# Mutational analysis of a nanobody against thioredoxin

The target was thioredoxin from Bacilli.

Target sequence: MVKEITDATFEQETSEGLVLTDFWATWCGPCRMVAPVLEEIQEERGEALKIVKMDVDENPETPGSFGVMSIPTLLIKKDGEVVETIIGYRPKEELDEVINKYV

Starting nanobody (numbered sequentially, not by an antibody scheme): EVQLVESGGGLVQPGGSLTLSCAASGSISGIKGMAWYRQAPGKKRELVAEISIKGYLVYMDSVKGRFTISRDNAKNSVYLQMNSLRAEDTAVYYCAAIEPLTPEGTLLHWGQGTLVTVSS

However plausible they appear, all structures and binding effects described here were computed rather than measured.

## 1. Tyr56→Ile

Tyr56, in the binder's CDR2, lay against target residues Trp27, Val56, Val68, Met69 and Ile71. For Tyr56→Ile, the predicted call was worse binding. The mutant could not be placed reliably on the target, suggesting that a short, branched side chain could not cover this hydrophobic patch as a ring did. The starting sequence remained the working design.

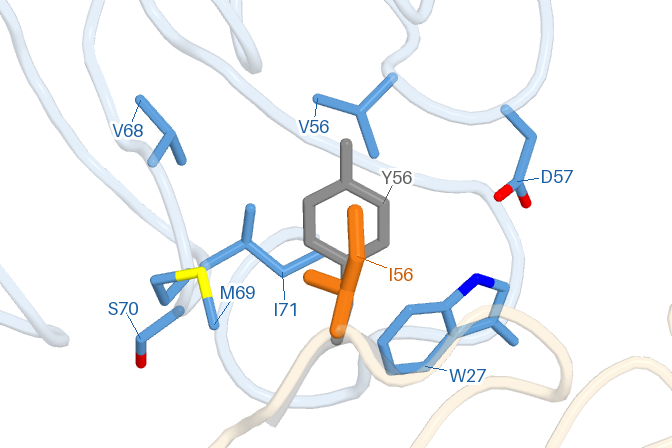
Tyr56→Ile, with the old side chain in gray, the new one in orange, and target residues including Trp27, Met69 and Ile71 in blue. Throughout, dashed lines are the polar contacts of just the one model drawn; only those that persist from model to model count as bonds in the text.

## 2. Gly33→Ala and Tyr56→Trp

This mutant combined Tyr56→Trp, on the same patch, with Gly33→Ala in CDR1, where glycine had made no consistent target contact. The model expected binding to rise sharply.

Ala33 now touched target Trp27. Trp56 retained target Trp27, Val56, Val68 and Met69, gave up Ile71, and reached Pro60 and Pro63. The broader indole and the added methyl group may both have buried more nonpolar surface, but their contributions could not be separated. Both mutations entered the working design.

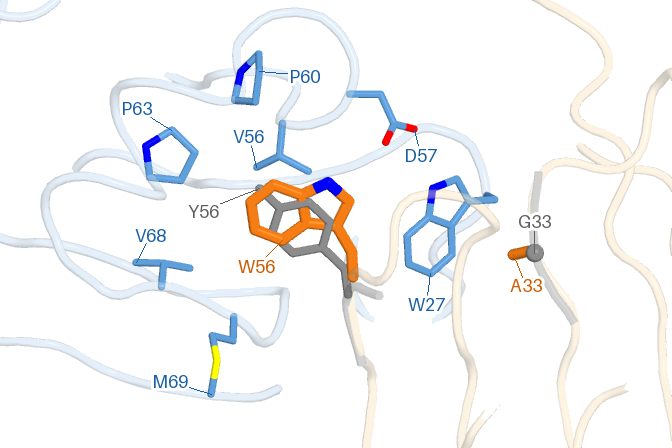
Gly33→Ala and Tyr56→Trp, with target residues including Trp27, Pro60, Pro63 and Met69.

## 3. Glu50→Asn

Glu50 in CDR2 rested against target Trp27 and hydrogen-bonded to the backbone of target Gly29. In the prediction, Glu50→Asn seemed to hurt binding badly. Asparagine preserved the Trp27 contact but lost the hydrogen bond, probably because it is shorter and lacks the carboxylate that pairs well with a backbone amide. Glu50 was retained.

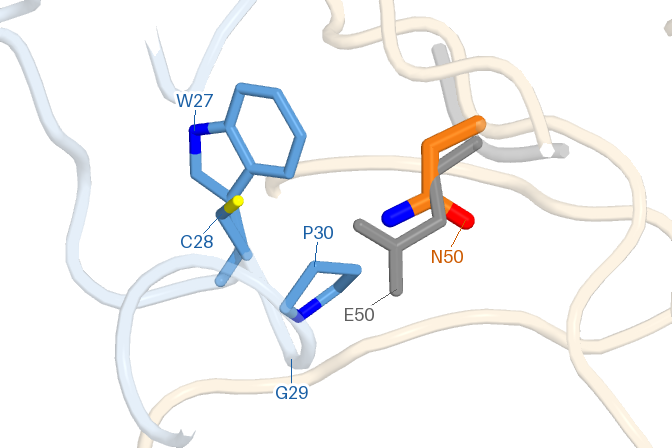
Glu50→Asn beside target Trp27, Cys28, Gly29 and Pro30.

## 4. Gly105→Glu

Gly105 in CDR3 had no persistent contact with the target. For Gly105→Glu, the computed binding verdict was favorable. Glutamate found no lasting partner either, so the contacts did not explain the gain, although replacing glycine may have restrained the loop. The mutation was carried forward.

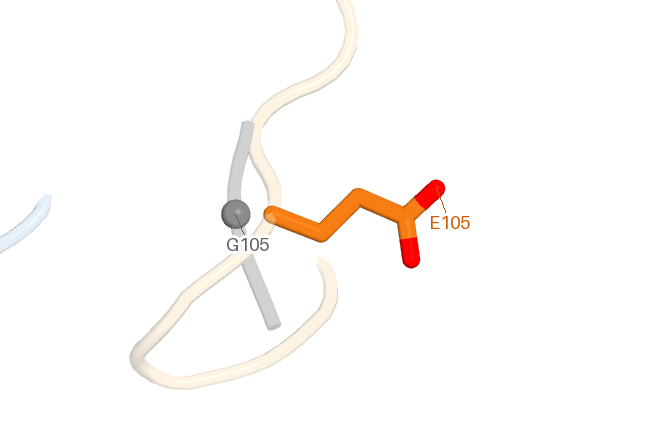
Gly105→Glu, with no target residue near enough to be shown.

## 5. Ala33→Gly and Leu57→Pro

Binder Ala33 touched target Trp27, while Leu57 in CDR2 formed main-chain hydrogen bonds with target Met69 and Ile71. With Ala33→Gly and Leu57→Pro, the binder ended up with far weaker predicted binding.

No dependable binding geometry emerged. Proline lacks an amide hydrogen and restricts the backbone, so it plausibly disrupted the pairing of the two chains, but loss of the alanine methyl may also have contributed. Neither mutation was kept.

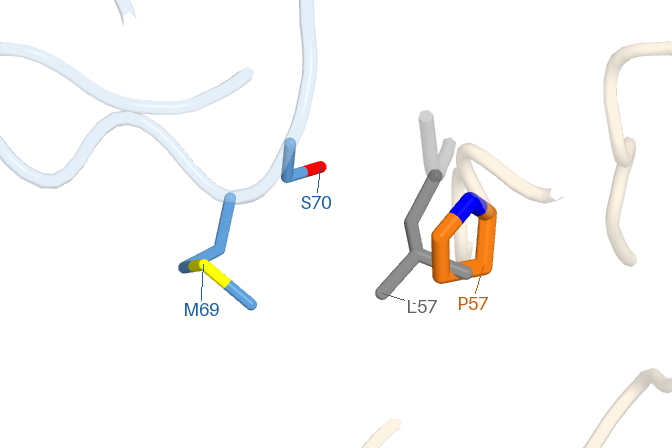
Leu57→Pro beside target Met69 and Ser70.

## 6. Thr106→Asp

Thr106 in CDR3 hydrogen-bonded to target Arg32. Thr106→Asp merited attention because it impaired modelled binding. Aspartate formed a salt bridge with Arg32, but binder Pro100 lost its contact with target Trp27. Charge pairs near water often yield little net energy, and this one may not have repaid the disturbance to the loop's packing. Threonine stayed.

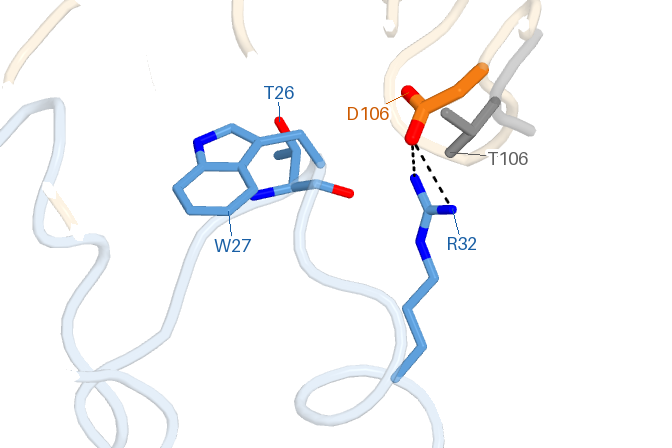
Thr106→Asp with target Thr26, Trp27 and Arg32.

## 7. Leu57→Met

Leu57→Met altered the binder residue whose backbone paired with target Met69 and Ile71. The computed call was worse binding. Both backbone partners remained, and methionine even added packing against Met69, so the contacts offered no clear explanation. One possibility was that ordering the more flexible side chain cost more than the new contact returned. The working design kept leucine.

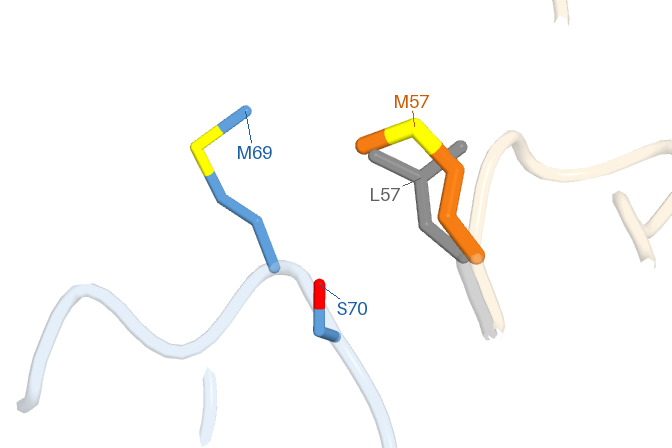
Leu57→Met next to target Met69 and Ser70.

## 8. Trp56→Asn

Binder Trp56 spanned target Trp27, Val56, Pro60, Pro63, Val68 and Met69. For Trp56→Asn, the model expected binding to fall steeply. The nanobody no longer had a well-defined position on the target. As with isoleucine, the likely cause was the loss of a broad ring, here compounded by a polar amide facing nonpolar surface. The mutant was discarded.

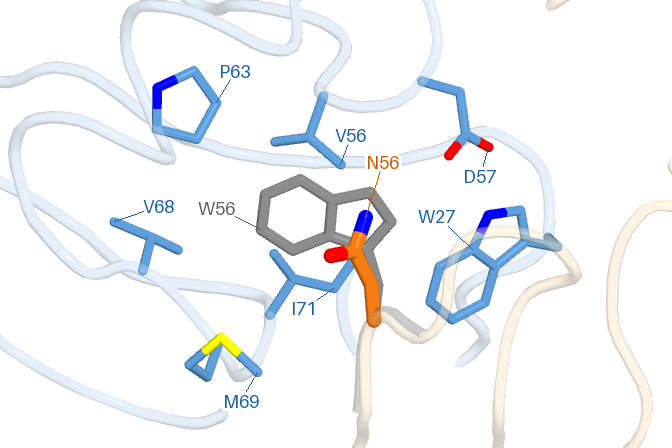
Trp56→Asn among target residues including Trp27, Val56, Pro63 and Val68.

## 9. Ser52→Lys and Leu57→Tyr

In CDR2, Ser52 sat against target Trp27, and Leu57 paired with the target backbone at Met69 and Ile71. Together, Ser52→Lys and Leu57→Tyr appeared to damage predicted binding severely.

The arrangement of the complex became uncertain. A long, charged lysine may not have fitted where serine had, or tyrosine may have crowded the paired backbones. Neither could be blamed individually, and both were dropped.

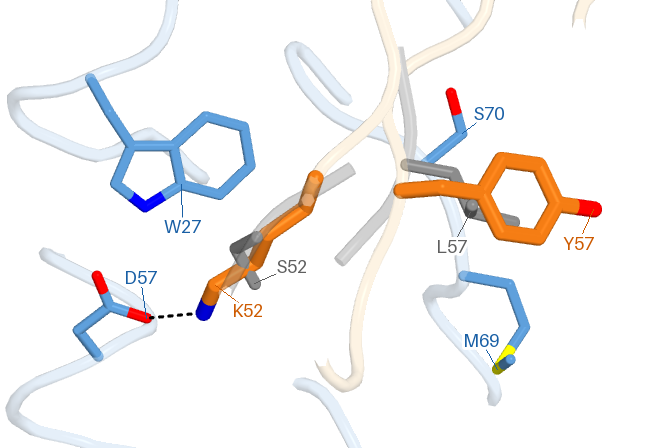
Ser52→Lys and Leu57→Tyr with target Trp27, Asp57, Met69 and Ser70.

## 10. Glu50→Phe

In the working design at this stage, Glu50 touched target Trp27, although its hydrogen bond to target Gly29 was not evident. The computed verdict on Glu50→Phe was strongly unfavorable. No reliable complex was obtained. A rigid ring was probably too bulky for this site and could not offer the nearby target backbone a polar partner. Glutamate was again retained.

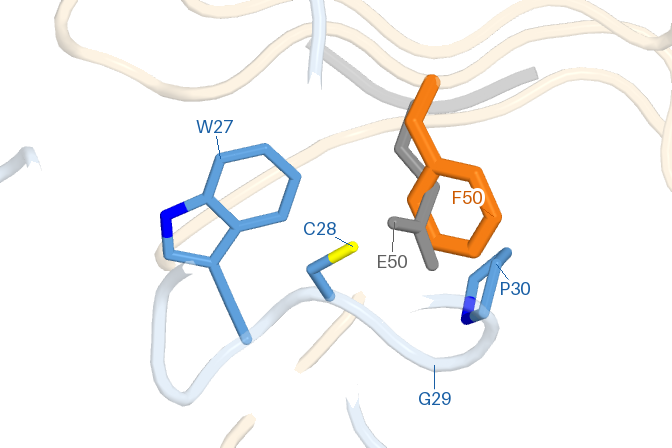
Glu50→Phe alongside the target segment from Trp27 to Pro30.

## 11. Lys54→Ile

Lys54 in CDR2 hydrogen-bonded to the backbone of target Asp57. As for Lys54→Ile, the nanobody was predicted to end up binding much worse. Isoleucine, whose side chain cannot donate a hydrogen bond, only grazed Asp57, and binder Trp56 lost contact with target Pro60. The lysine may therefore have tethered the loop and helped to seat the indole. It remained in the working design.

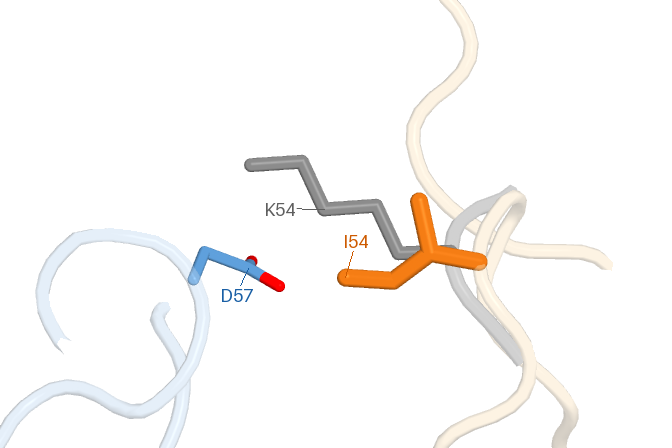
Lys54→Ile beside target Asp57.

## 12. Gly55→Val

Gly55 in CDR2 made only glancing contact with target Met69. Gly55→Val was notable because it greatly impaired predicted binding.

Valine was equally marginal against Met69, while binder Trp56 gained contact with target Ile71 and binder Leu57 gained a backbone hydrogen bond to target Ser70. These additions did not account for the decline. The loop may have needed a backbone conformation that glycine adopts easily and valine does not. Glycine was kept.

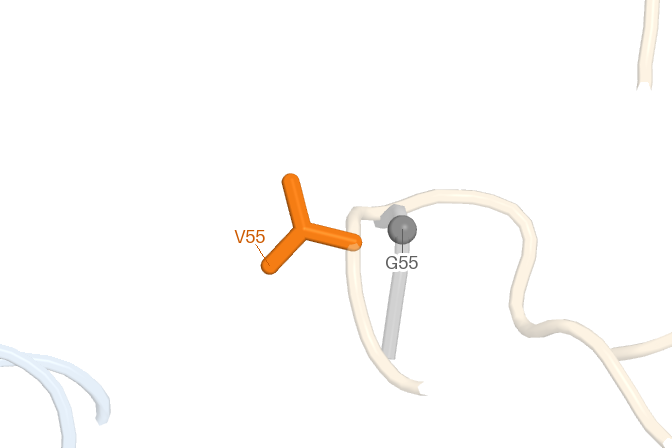
Gly55→Val, with no target residue close enough to appear.

## 13. Val58→Met

Val58 in CDR2 nestled among target Trp27, Cys28, Pro30 and Ile71. For Val58→Met, the predicted call was far worse binding. Methionine retained only Pro30, and binder Trp56 lost target Pro60. The site apparently suited a compact, branched side chain, with a longer one shifting its neighbours as well. The mutation was not adopted.

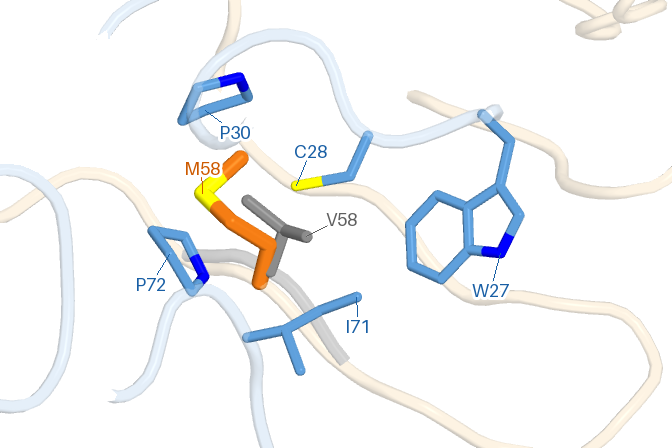
Val58→Met with target Trp27, Cys28, Pro30, Ile71 and Pro72.

## 14. Pro100→Val

Pro100 in CDR3 leaned on target Trp27. For Pro100→Val, the model expected binding to rise. Valine maintained that contact and extended it to target Thr26, while binder Glu104 gained a backbone hydrogen bond to target Arg32. Removing the proline ring may have let the loop settle closer while preserving a small hydrophobic group. Val100 joined the working design.

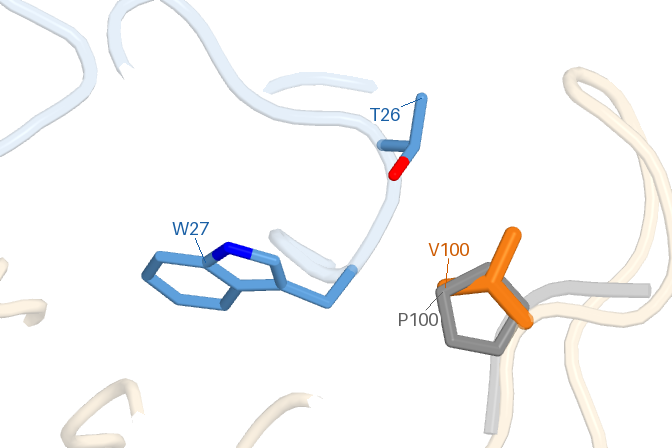
Pro100→Val beside target Thr26 and Trp27.

## 15. Tyr59→Leu and Ile98→Met

Tyr59 in CDR2 only brushed target Ser70, whereas Ile98 in CDR3 lay against target Trp27. In the prediction, Tyr59→Leu with Ile98→Met seemed to hurt binding.

Leu59 made no sustained contact, and Met98 still touched Trp27. However, binder Lys32 lost its own contact with Trp27, and binder Pro103 lost a backbone hydrogen bond to target Arg32. This suggested a rearrangement of CDR1 and CDR3, which could not be assigned to either mutation alone. Both were set aside.

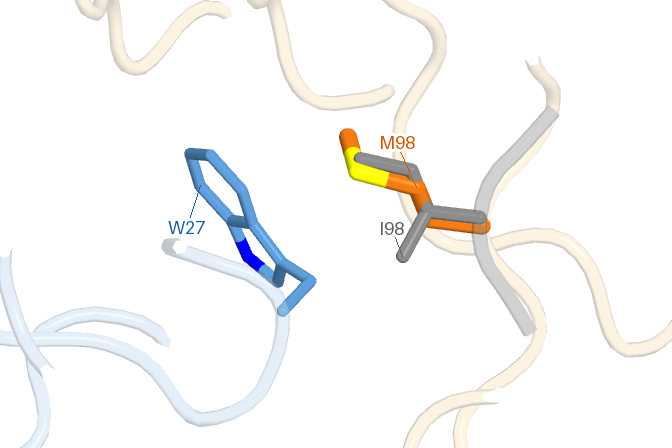
Ile98→Met next to target Trp27.

## 16. Glu50→Leu and Trp56→Arg

Binder Glu50 touched target Trp27 and hydrogen-bonded to the backbone of target Gly29, while binder Trp56 covered the hydrophobic patch. For Glu50→Leu with Trp56→Arg, the modelled binding verdict was strongly unfavorable.

The mutant could not be positioned with any certainty. Leucine removed a hydrogen-bond acceptor, and arginine brought a charge to nonpolar surface. Either could have been responsible, since single mutations at both positions had already fared poorly. The working design was unchanged.

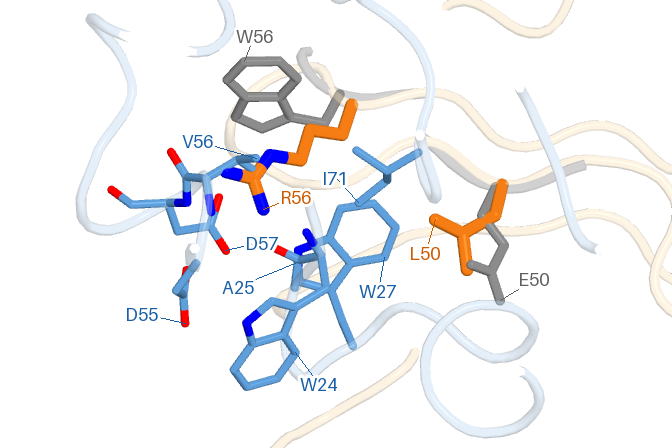
Glu50→Leu and Trp56→Arg superimposed on the working design's pose, with target residues including Trp27, Val56, Asp57 and Ile71.

## 17. Leu57→Ile

Binder Leu57 now rested against target Ser70, besides pairing with the backbone of target Met69 and Ile71. With Leu57→Ile, the binder ended up with much poorer predicted binding. The hydrogen bonds survived, but the Ser70 contact did not. Branching next to the backbone may have compromised the fit, although so small a change in contacts hardly explained the size of the effect. Leucine was retained.

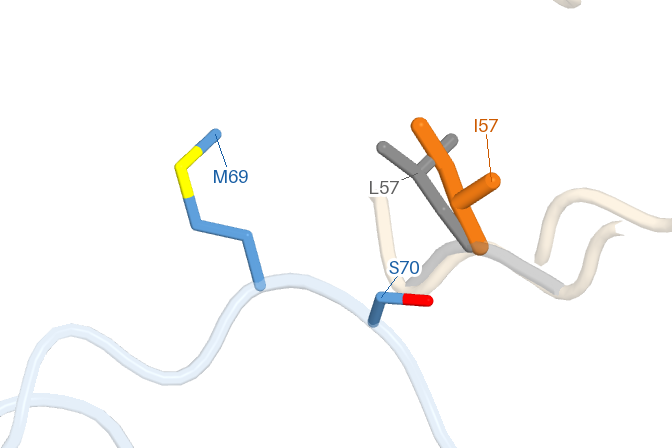
Leu57→Ile with target Met69 and Ser70.

## The best design and the preferences of the target

The best design of the series carried Gly33→Ala, Tyr56→Trp, Pro100→Val and Gly105→Glu. It was predicted to bind far better than the starting nanobody, and its interface was modelled with confidence.

Final sequence: EVQLVESGGGLVQPGGSLTLSCAASGSISGIKAMAWYRQAPGKKRELVAEISIKGWLVYMDSVKGRFTISRDNAKNSVYLQMNSLRAEDTAVYYCAAIEVLTPEETLLHWGQGTLVTVSS

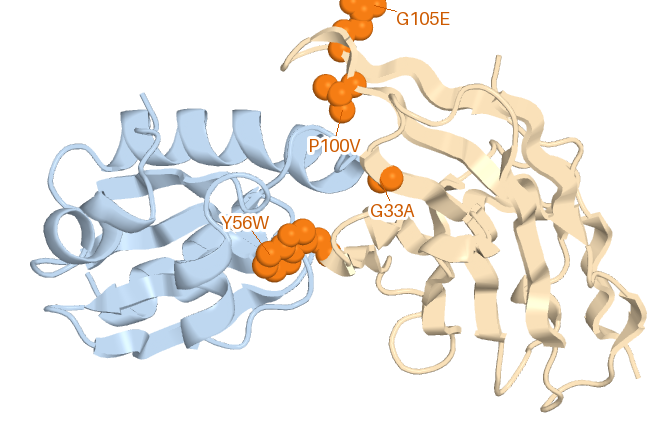
The whole final complex, with the target in pale blue, the binder in pale orange, and side chains that differ from the start as orange spheres.

The predictions favored a binder that surrounded target Trp27. All three CDRs contributed, through Lys32, Ala33, Glu50, Ser52, Trp56, Val58, Ile98 and Val100. In the framework, Leu47 touched target Pro30 and Asp61 formed a salt bridge with target Arg90, although neither position was varied.

CDR2 appeared to carry the interface. The preferred residues were a large aromatic at position 56 to cover the hydrophobic patch, a compact valine at 58, and glutamate at 50 and lysine at 54 to reach the target backbone. Glycine was preferred at 55, and leucine at 57, where the backbones paired. In CDR3, the predictions favored valine at 100, glutamate at 105 and threonine over aspartate at 106, with the backbone of Pro103 and Glu104 engaging target Arg32.

The predictions argued against smaller, nonaromatic residues at binder position 56, a shorter or aromatic residue at 50, branched hydrophobic residues at 54 or 55, and a longer side chain at 58. Even conservative replacements of Leu57 were disfavored, and an added salt bridge or packing contact was not in itself enough to improve predicted binding.